User: The target is a DUF309 domain-containing protein from Chloroflexota.

Target sequence: MPPHAVDGIRLFNAGQYWRAHEALEAAWREEPGAVRDLYRGILQAGVVYLHIERGNLPGALKVYHRCRRWLALYPDVCRGVDVAKLRLDLDHAVEEARRLGVNGIGEFDRALFKPVEVR

Starting antibody Fv: VH: EVQLVQSGAEVKKPGESLKISCKGSGYTFTEYSIGWVRQMPGKGLEWMGDIYPEESVATYSEKFKVQVTISADKSISTAYLQWSSLKASDTAMYYCARDFEFWDSLAEIALDYWGQGTLVTVSS VL: DIVMTQTPLSLSVTPGQPASISCRSSQSLDDSFGMASFHWYLQKPGQSPQLLIYKVSNRASGVPDRFSGSGSGTDFTLKISRVEAEDVGVYYCSQQWLRYTTFGQGTKVEIK

Computed backbone of the complex, before any changes:
């Protein structure tokens, strides 16, 4: 896995989703092959969490739908990333954000933001 | 080619209901929010709210949230702005516009394509 | 809500001369990431508004390079290096943050 992707996942797992976005975008720019949009999927998962943190439910939902389309292109494990877990964790967080709604999203439990697992 | 085509001009009396439409074409309608903007005669632009059609999630300006309903029917790529009881002060031009999303940024949204406008006249 | 204040509200310009429009927000548009969600729109007479400049300084598709935007924090500027007859209309600044949009009052640009 290229260095910018390793750094991006480390930042993601530290809860630094904007900085993770910058590192994963660099990995995406440098990747000529079909795995390129795996890095886009991971960075957009972090952006979903950022929108939830800021109470922006419509923004979170829009990025979530794009993120799921990218992540759906990949097998359960890709380049050492547990993509199946990432998909499930993301779905769970978004389901809770939907349940809370625009008026309740300020009560979101950050413990639902799970780390990306690398094997 | 992205297009937003709005329903035609309306002439109404106070107390009547109204639902105006905005049909999007040339793009995947459910991927973008549709915003509504009011322009009173001789006045500037006022953002009223928007809707994300995929999830039917609407956001309202505080000024408008009890005055109008914003909805969408994604099966026909159409967003709606609706009043249950019009007032003379609702006389205005109403625009719909598509939110342009910057995928590499947090929440930077610009209104990149606009409908032609729907003139609503409310008079006794 | 964030209030956007434009100056001047009206501007009469000789063709070929520069024009400058200022917009001030009631609070900083820089978030913790240092990016402002600030845009300019033009409404030509009898037309719908159109996006002119997005993200402070990026020209929308088809916008001539005589239009430029700059600024940060609370203070933003639109410049037209050489005003042409087709540039007449009302210019609106806007901010867009967390799904909320507010517009400035508008600046009417006329040819004199």
């Amino acid at each position: 896995m290229p260095p910018h992707a390793v750094d991006g996942i480390r930042l993601f797992n530290a809860g630094q989703y904007w900085r993770a976005h910058e590192a994963l975008e660099a990995a995406w720019r440098e990747e000529p092959g079909a795995v390129r949009d795996l890095y886009r999927g991971i960075l957009q998962a972090g952006v979903v969490y950022l929108h939830i943190e800021r109470g922006n439910l419509p923004g979170a939902l829009k990025v979530y739908h794009r993120c799921r389309r990218w992540l759906a292109l990949y097998p359960d494990v890709c380049r050492g990333v547990d993509v199946a877990k990432l998909r499930l964790d993301l779905d769970h967080a978004v389901e809770e954000a939907r349940r809370l709604g625009v008026n309740g999203i300020g009560e979101f439990d950050r413990a639902l933001f799970k780390p990306v697992e690398v094997r | 080619e992205v297009q937003l085509v709005q329903s035609g001009a309306e002439v109404k009396k106070p107390g009547e209901s109204l639902k105006i439409s905005c049909k999007g074409s040339g793009y995947t309608f459910t991927e973008y929010s549709i915003g509504w903007v009011r322009q009173m005669p001789g006045k500037g632009l006022e953002w009223m709210g928007d809707i994300y059609p995929e999830e039917s999630v609407a956001t309202y300006s505080e000024k408008f949230k009890v005055q109008v309903t914003i909805s969408a029917d994604k099966s026909i790529s159409t967003a709606y702005l609706q009043w249950s009881s019009l007032k003379a002060s609702d006389t205005a031009m109403y625009y719909c516009a598509r939110d342009f999303e910057f995928w590499d940024s947090l929440a930077e949204i610009a209104l990149d394509y606009w409908g032609q406008g729907t003139l609503v006249t409310v008079s006794s | 809500d964030i209030v956007m204040t434009q100056t001047p509200l009206s501007l009469s310009v000789t063709p070929g001369q520069p024009a400058s429009i200022s917009c001030r927000s009631s609070q900083s548009l820089d978030d913790s990431f240092g990016m402002a969600s600030f845009h300019w729109y033009l409404q030509k007479p009898g037309q719908s508004p159109q996006l002119l400049i997005y993200k402070v300084s990026n020209r929308a598709s088809g916008v001539p390079d005589r239009f430029s935007g700059s600024g940060s924090g609370t203070d933003f500027t639109l410049k037209i290096s050489r005003v042409e007859a087709e540039d007449v209309g009302v210019y609106y600044c806007s901010q867009q943050w967390l799904r909320y949009t507010t517009f400035g009052q508008g600046t009417k640009v006329e040819i004199k």

Model: All structures and binding outcomes here are computed predictions, untested by experiment.

User: The first trial pairs H:Tyr52Ala with L:Ser32Thr, numbering sequentially along the heavy (H:) and light (L:) chains and leaving target residues unprefixed. What happens?

Model: H:Tyr52 rests against Leu61, Lys62 and His65, while L:Ser32 has no stable contact. Predicted binding is far weaker, with no reliable bound structure. Alanine probably leaves a gap where the ring covered the target helix.

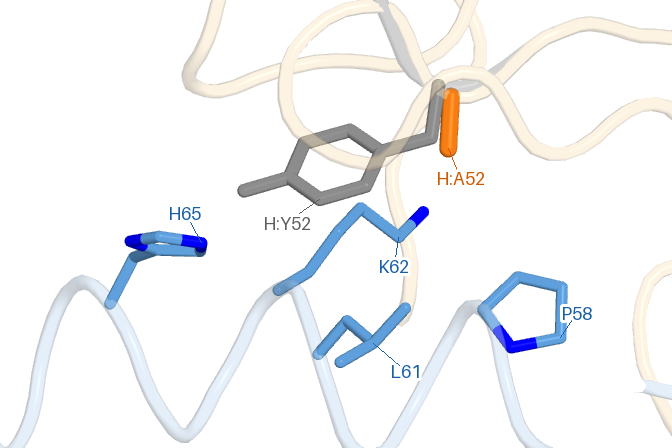
H:Tyr52Ala is overlaid near Leu61, Lys62 and His65, with the old side chain gray, the new orange and target residues blue. These views use one predicted model apiece and draw its polar contacts as dashes; the description keeps to bonds found in a majority of the models.

User: What about H:Glu31Asp, H:Tyr52Asn and H:Leu106Tyr?

Model: Besides the tyrosine, this replaces H:Glu31, salt-bridged to Arg69, and H:Leu106, which touches Trp18, Val47 and Leu50 and hydrogen-bonds through its backbone to His51. The variant is a much poorer predicted binder and cannot be placed confidently. Lost ring packing, shorter reach or crowding could each contribute.

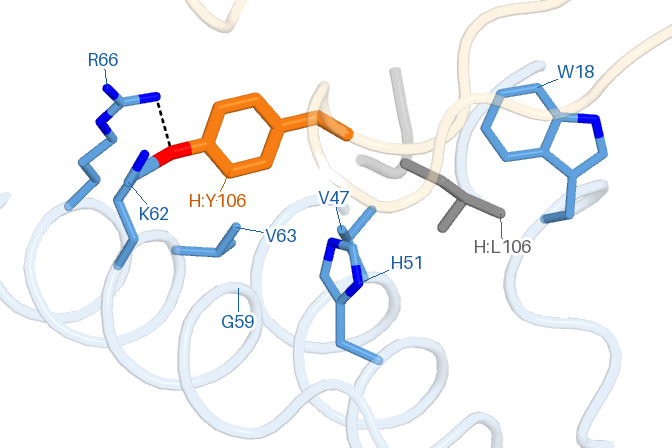
H:Leu106Tyr appears with Trp18, Val47 and His51.

User: And H:Tyr52Thr alone?

Model: Only the ring against Leu61, Lys62 and His65 changes. The predicted effect is strongly negative, leaving no dependable pose. Threonine is probably too short to cover that surface.

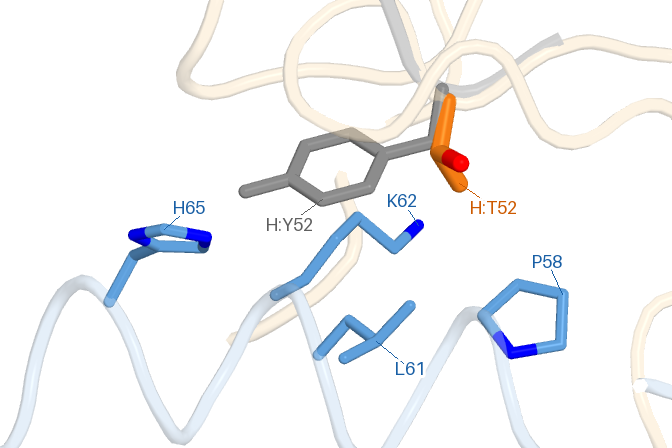
H:Tyr52Thr is overlaid beside Leu61, Lys62 and His65.

User: How do H:Ser33Trp and H:Ser105Thr fare?

Model: H:Ser33 hydrogen-bonds to Lys62, and H:Ser105 has no lasting contact. Predicted binding is much weaker, and placement is uncertain. Tryptophan may crowd Lys62, though neither mutation is tested alone.

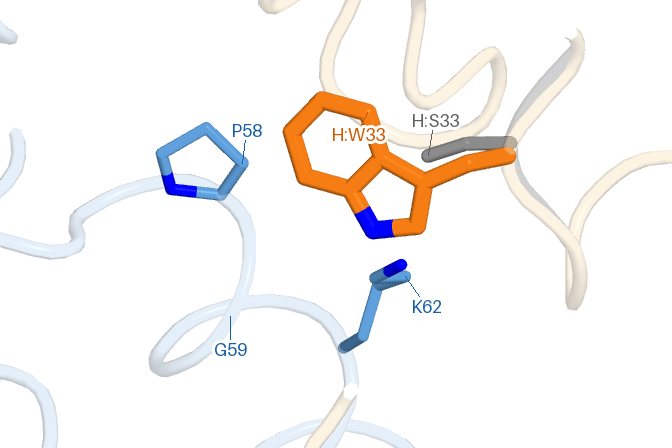
H:Ser33Trp is overlaid near Pro58, Gly59 and Lys62.

User: What comes of H:Ser33Tyr, H:Leu106Ile and L:Ser32Trp?

Model: These replace Lys62's hydrogen-bond partner, the leucine against Trp18, Val47 and Leu50, and an unengaged serine. The result is a far poorer predicted binder with no trustworthy pose. Either new ring, or isoleucine's branching near the backbone, might spoil the fit.

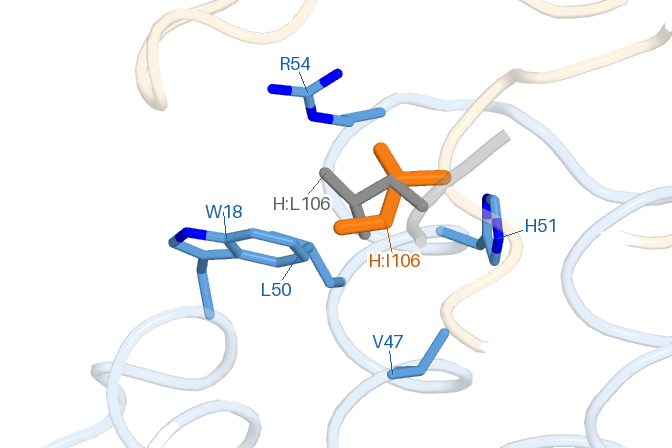
H:Leu106Ile is shown with Trp18, Val47 and Leu50.

User: What does H:Trp103Asp do?

Model: This CDR-H3 tryptophan leans on Trp28 and Arg40. Predicted binding is stronger with aspartate, and the variant replaces the starting design as the running best. H:Asp103 itself sits near the like-charged Glu25, but neighbouring H:Asp104 gains a salt bridge to Arg40, plus packing and a backbone hydrogen bond with Arg66. Removing the bulky ring may let the loop settle against these arginines.

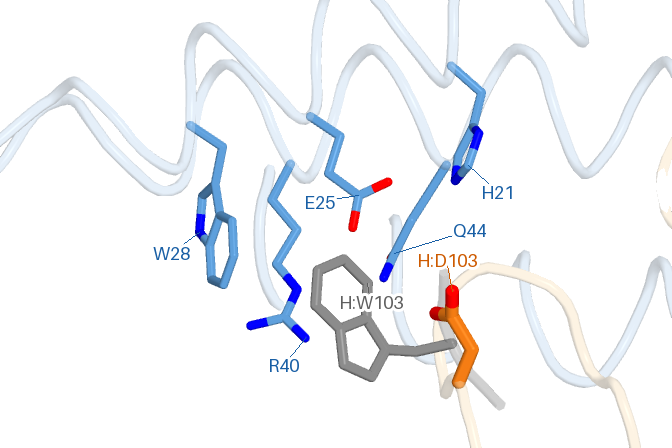
H:Trp103Asp appears with Glu25, Trp28 and Arg40.

User: Building on that, what about H:Glu101Trp with L:Phe33Asn?

Model: H:Glu101 forms salt bridges with Lys62 and Arg66, while L:Phe33 touches Trp18, Leu50 and Arg54. The predicted effect is positive, so both mutations carry forward. H:Trp101 lies against Lys62 and Arg66, L:Asn33 keeps the Trp18 contact, and L:Arg99 picks up Pro58. Lysine and arginine have long hydrocarbon stems that plausibly suit an aromatic ring, although this trial cannot divide the credit.

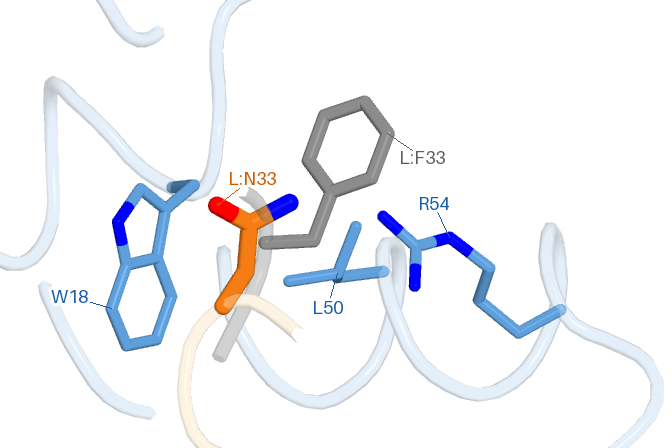
L:Phe33Asn is drawn with Trp18, Leu50 and Arg54.

User: And H:Ala58Met with L:Gly34Trp?

Model: H:Ala58 only grazes Val102, as L:Gly34 does Trp18. Predicted binding is about the same, and neither mutation is kept. Methionine still just brushes Val102, tryptophan finds no stable partner, and L:Arg99 loses its hydrogen bond to the Gly55 backbone. Both positions seem peripheral.

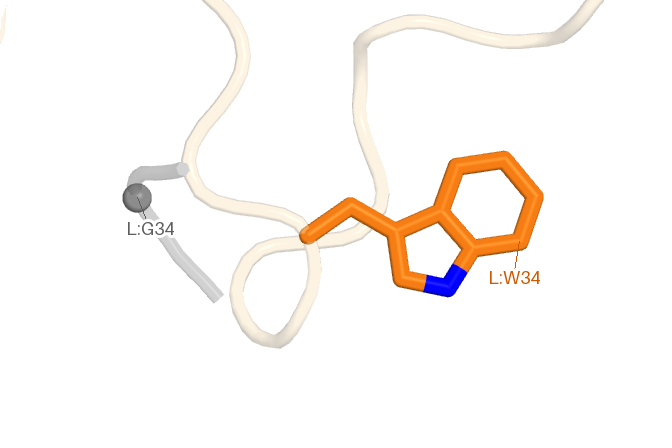
L:Gly34Trp is overlaid with no target residue near enough to draw.

User: How about H:Tyr52Ser and H:Glu55Tyr?

Model: H:Tyr52 covers Leu61, Lys62 and His65, while H:Glu55 touches Leu61, hydrogen-bonds to His65 and pairs with Arg98. This is a much poorer predicted binder, lacking a reliable pose. Losing the ring at H:52 could suffice, so the cost of replacing glutamate is unclear.

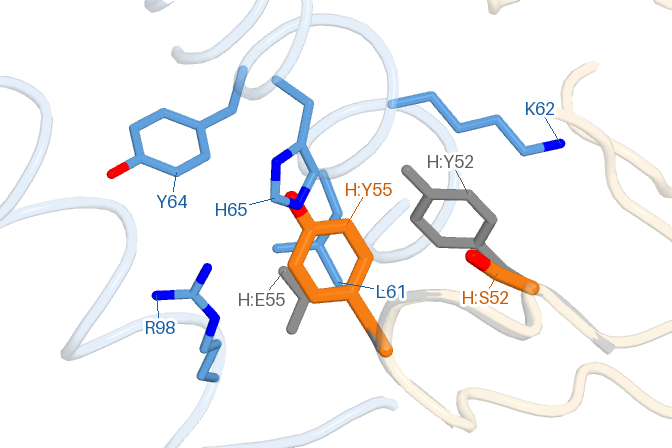
H:Tyr52Ser and H:Glu55Tyr are overlaid near Leu61, His65 and Arg98.

User: What follows from H:Asp99Gln, H:Phe102Asp and L:Ser32Asp?

Model: H:Asp99 forms a salt bridge with Lys62, H:Phe102 has no steady partner, and L:Ser32 now skims Arg54. Predicted binding is stronger, making this the running best. H:Gln99 hardly reaches Lys62 and H:Asp102 stays unengaged, but L:Asp32 makes a backbone hydrogen bond with Trp18. Elsewhere, H:Glu108 gains hydrogen bonds to Asn56 and the Gly59 backbone, H:Tyr52 reaches Pro58, and H:Leu106 leaves Trp18. The gain may reflect a broader resettling that no single mutation can claim.

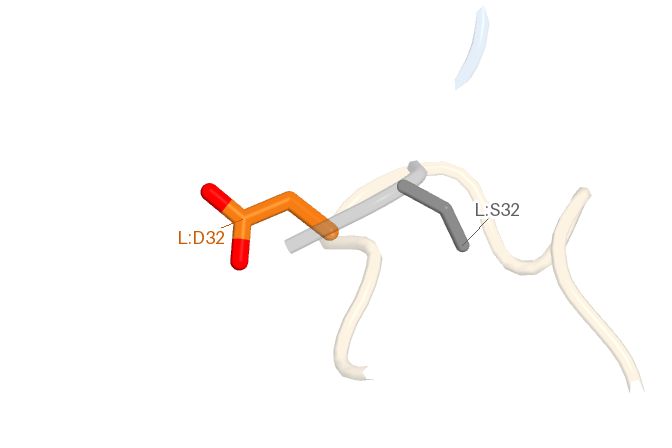
L:Ser32Asp is overlaid without any target residues drawn.

User: What if H:Trp101Glu restores the glutamate?

Model: The tryptophan now contacts Lys62, Val63 and Arg66. The predicted effect is negative, so it stays. Glutamate recovers both salt bridges but misses Val63, while H:Tyr52 loses Pro58, H:Val57 loses Leu57 and H:Glu108 loses Gly59. Broad packing appears to be worth more here than charge pairing.

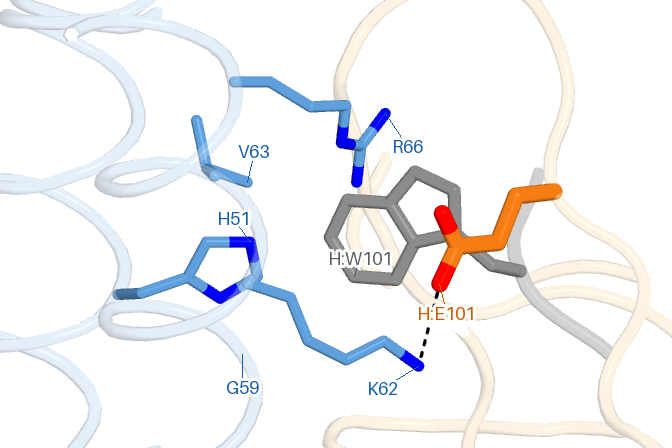
H:Trp101Glu appears with Lys62, Val63 and Arg66.

User: And H:Trp101Glu together with L:Ser37Thr?

Model: The same tryptophan goes, along with a serine lacking stable target contact. Predicted binding is far weaker. The salt bridges return and H:Leu106 gains His21, but H:Glu108 loses its hydrogen bonds to Asn56 and Gly59, and H:Tyr52 leaves Pro58. Threonine does not engage the target either, so any added harm is presumably indirect.

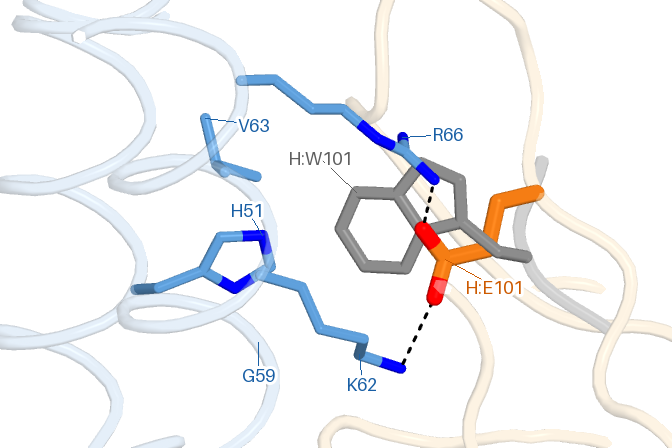
H:Trp101Glu is shown with Gly59, Lys62 and Arg66.

User: How do H:Ser33Arg, H:Glu54Tyr and L:Asp31Ser fare?

Model: H:Ser33 hydrogen-bonds to Lys62, H:Glu54 touches His65, and L:Asp31 forms a salt bridge with Arg54. The predicted effect is strongly negative, with no credible pose. Adding a positive charge while removing two acids probably suits this basic surface badly, and bulk at H:33 is again suspect.

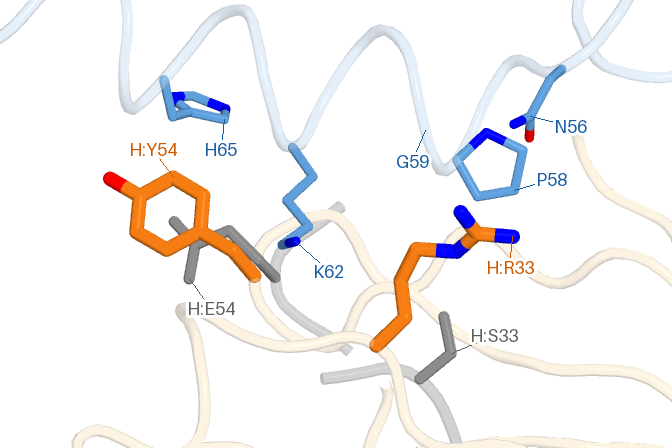
H:Ser33Arg and H:Glu54Tyr appear with Pro58, Lys62 and His65.

User: What about H:Tyr52Met, H:Glu108Leu and L:Met35Tyr?

Model: H:Tyr52 covers Pro58, Leu61 and Lys62; H:Glu108 bonds with Asn56, Gly59 and Lys62; L:Met35 rests on Leu50 and His51. The variant is a far poorer predicted binder, and its position is unresolved. Leucine cannot make glutamate's polar bonds, which may compound the loss of the H:52 ring.

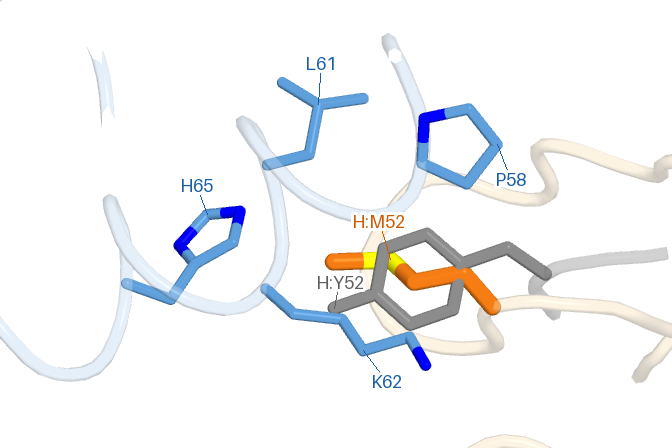
H:Tyr52Met is drawn with Pro58, Leu61 and Lys62.

User: And H:Trp101Glu with L:Asn33Leu?

Model: H:Trp101 spans Lys62, Val63 and Arg66, while L:Asn33 touches Trp18 and Arg54. Predicted binding is much weaker. Glutamate regains its salt bridges, and leucine keeps only Trp18. H:Leu106 recovers Trp18 but loses its His51 hydrogen bond, H:Glu108 loses Asn56, and H:Tyr52 loses Pro58. The drop exceeds that for glutamate alone, suggesting that asparagine fits better in this setting.

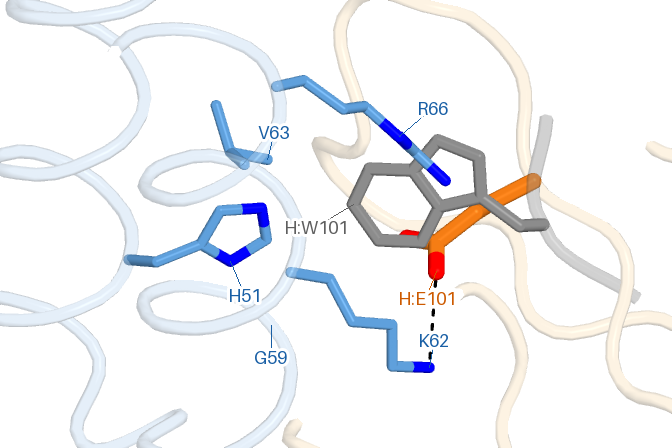
H:Trp101Glu is pictured with His51, Lys62 and Arg66.

User: What does L:Met35Leu do?

Model: The methionine lies against Leu50 and His51. Predicted binding is essentially unchanged, and the running best stands. Leucine keeps both contacts and adds Arg54, so a similarly sized hydrophobic side chain seems to serve equally well.

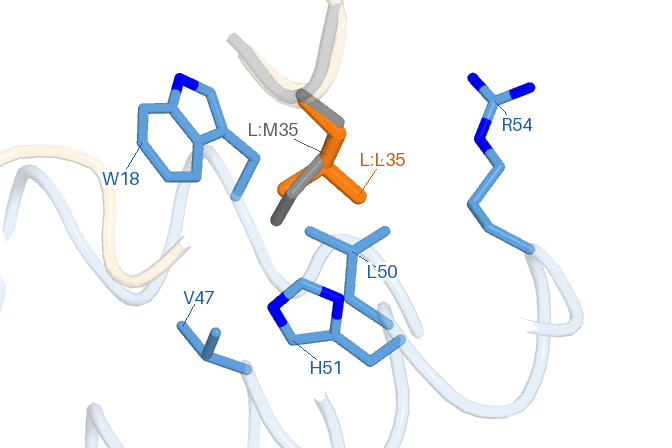
L:Met35Leu appears with Leu50, His51 and Arg54.

User: Which design is best overall, and what does this target want?

Model: The best, a far better predicted binder than the start, carries H:Asp99Gln, H:Glu101Trp, H:Phe102Asp, H:Trp103Asp, L:Ser32Asp and L:Phe33Asn.

Its sequence: VH: EVQLVQSGAEVKKPGESLKISCKGSGYTFTEYSIGWVRQMPGKGLEWMGDIYPEESVATYSEKFKVQVTISADKSISTAYLQWSSLKASDTAMYYCARQFWDDDSLAEIALDYWGQGTLVTVSS VL: DIVMTQTPLSLSVTPGQPASISCRSSQSLDDDNGMASFHWYLQKPGQSPQLLIYKVSNRASGVPDRFSGSGSGTDFTLKISRVEAEDVGVYYCSQQWLRYTTFGQGTKVEIK

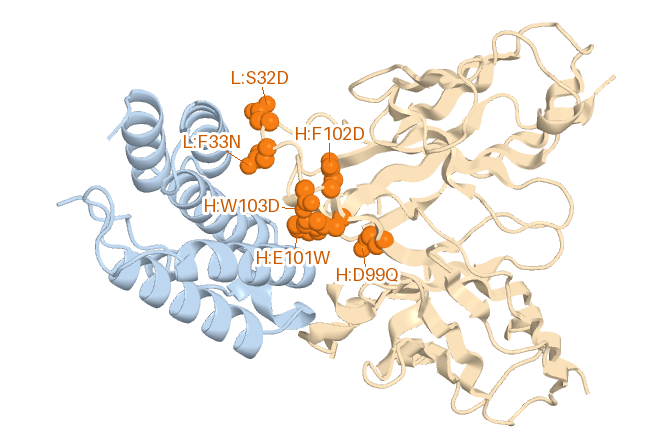
The whole complex shows the target in pale blue, the binder in pale orange and mutated side chains as orange spheres.

The predictions favor aromatic packing on the helix around Lys62, from tyrosine at H:52 and tryptophan at H:101, with aspartate preferred over tryptophan at H:103. They also support keeping a small hydrogen-bonding residue at H:33, hydrophobic H:Leu106 near Val47, and acids at H:55, H:108 and L:31 facing Arg98, Lys62 and Arg54, though these positions change only in combinations. Methionine or leucine suits L:35.

They disfavor removing the H:52 ring, trading H:Trp101 for salt bridges and, less certainly, enlarging H:33. Extra bulk at H:58 and L:34 brings no predicted gain.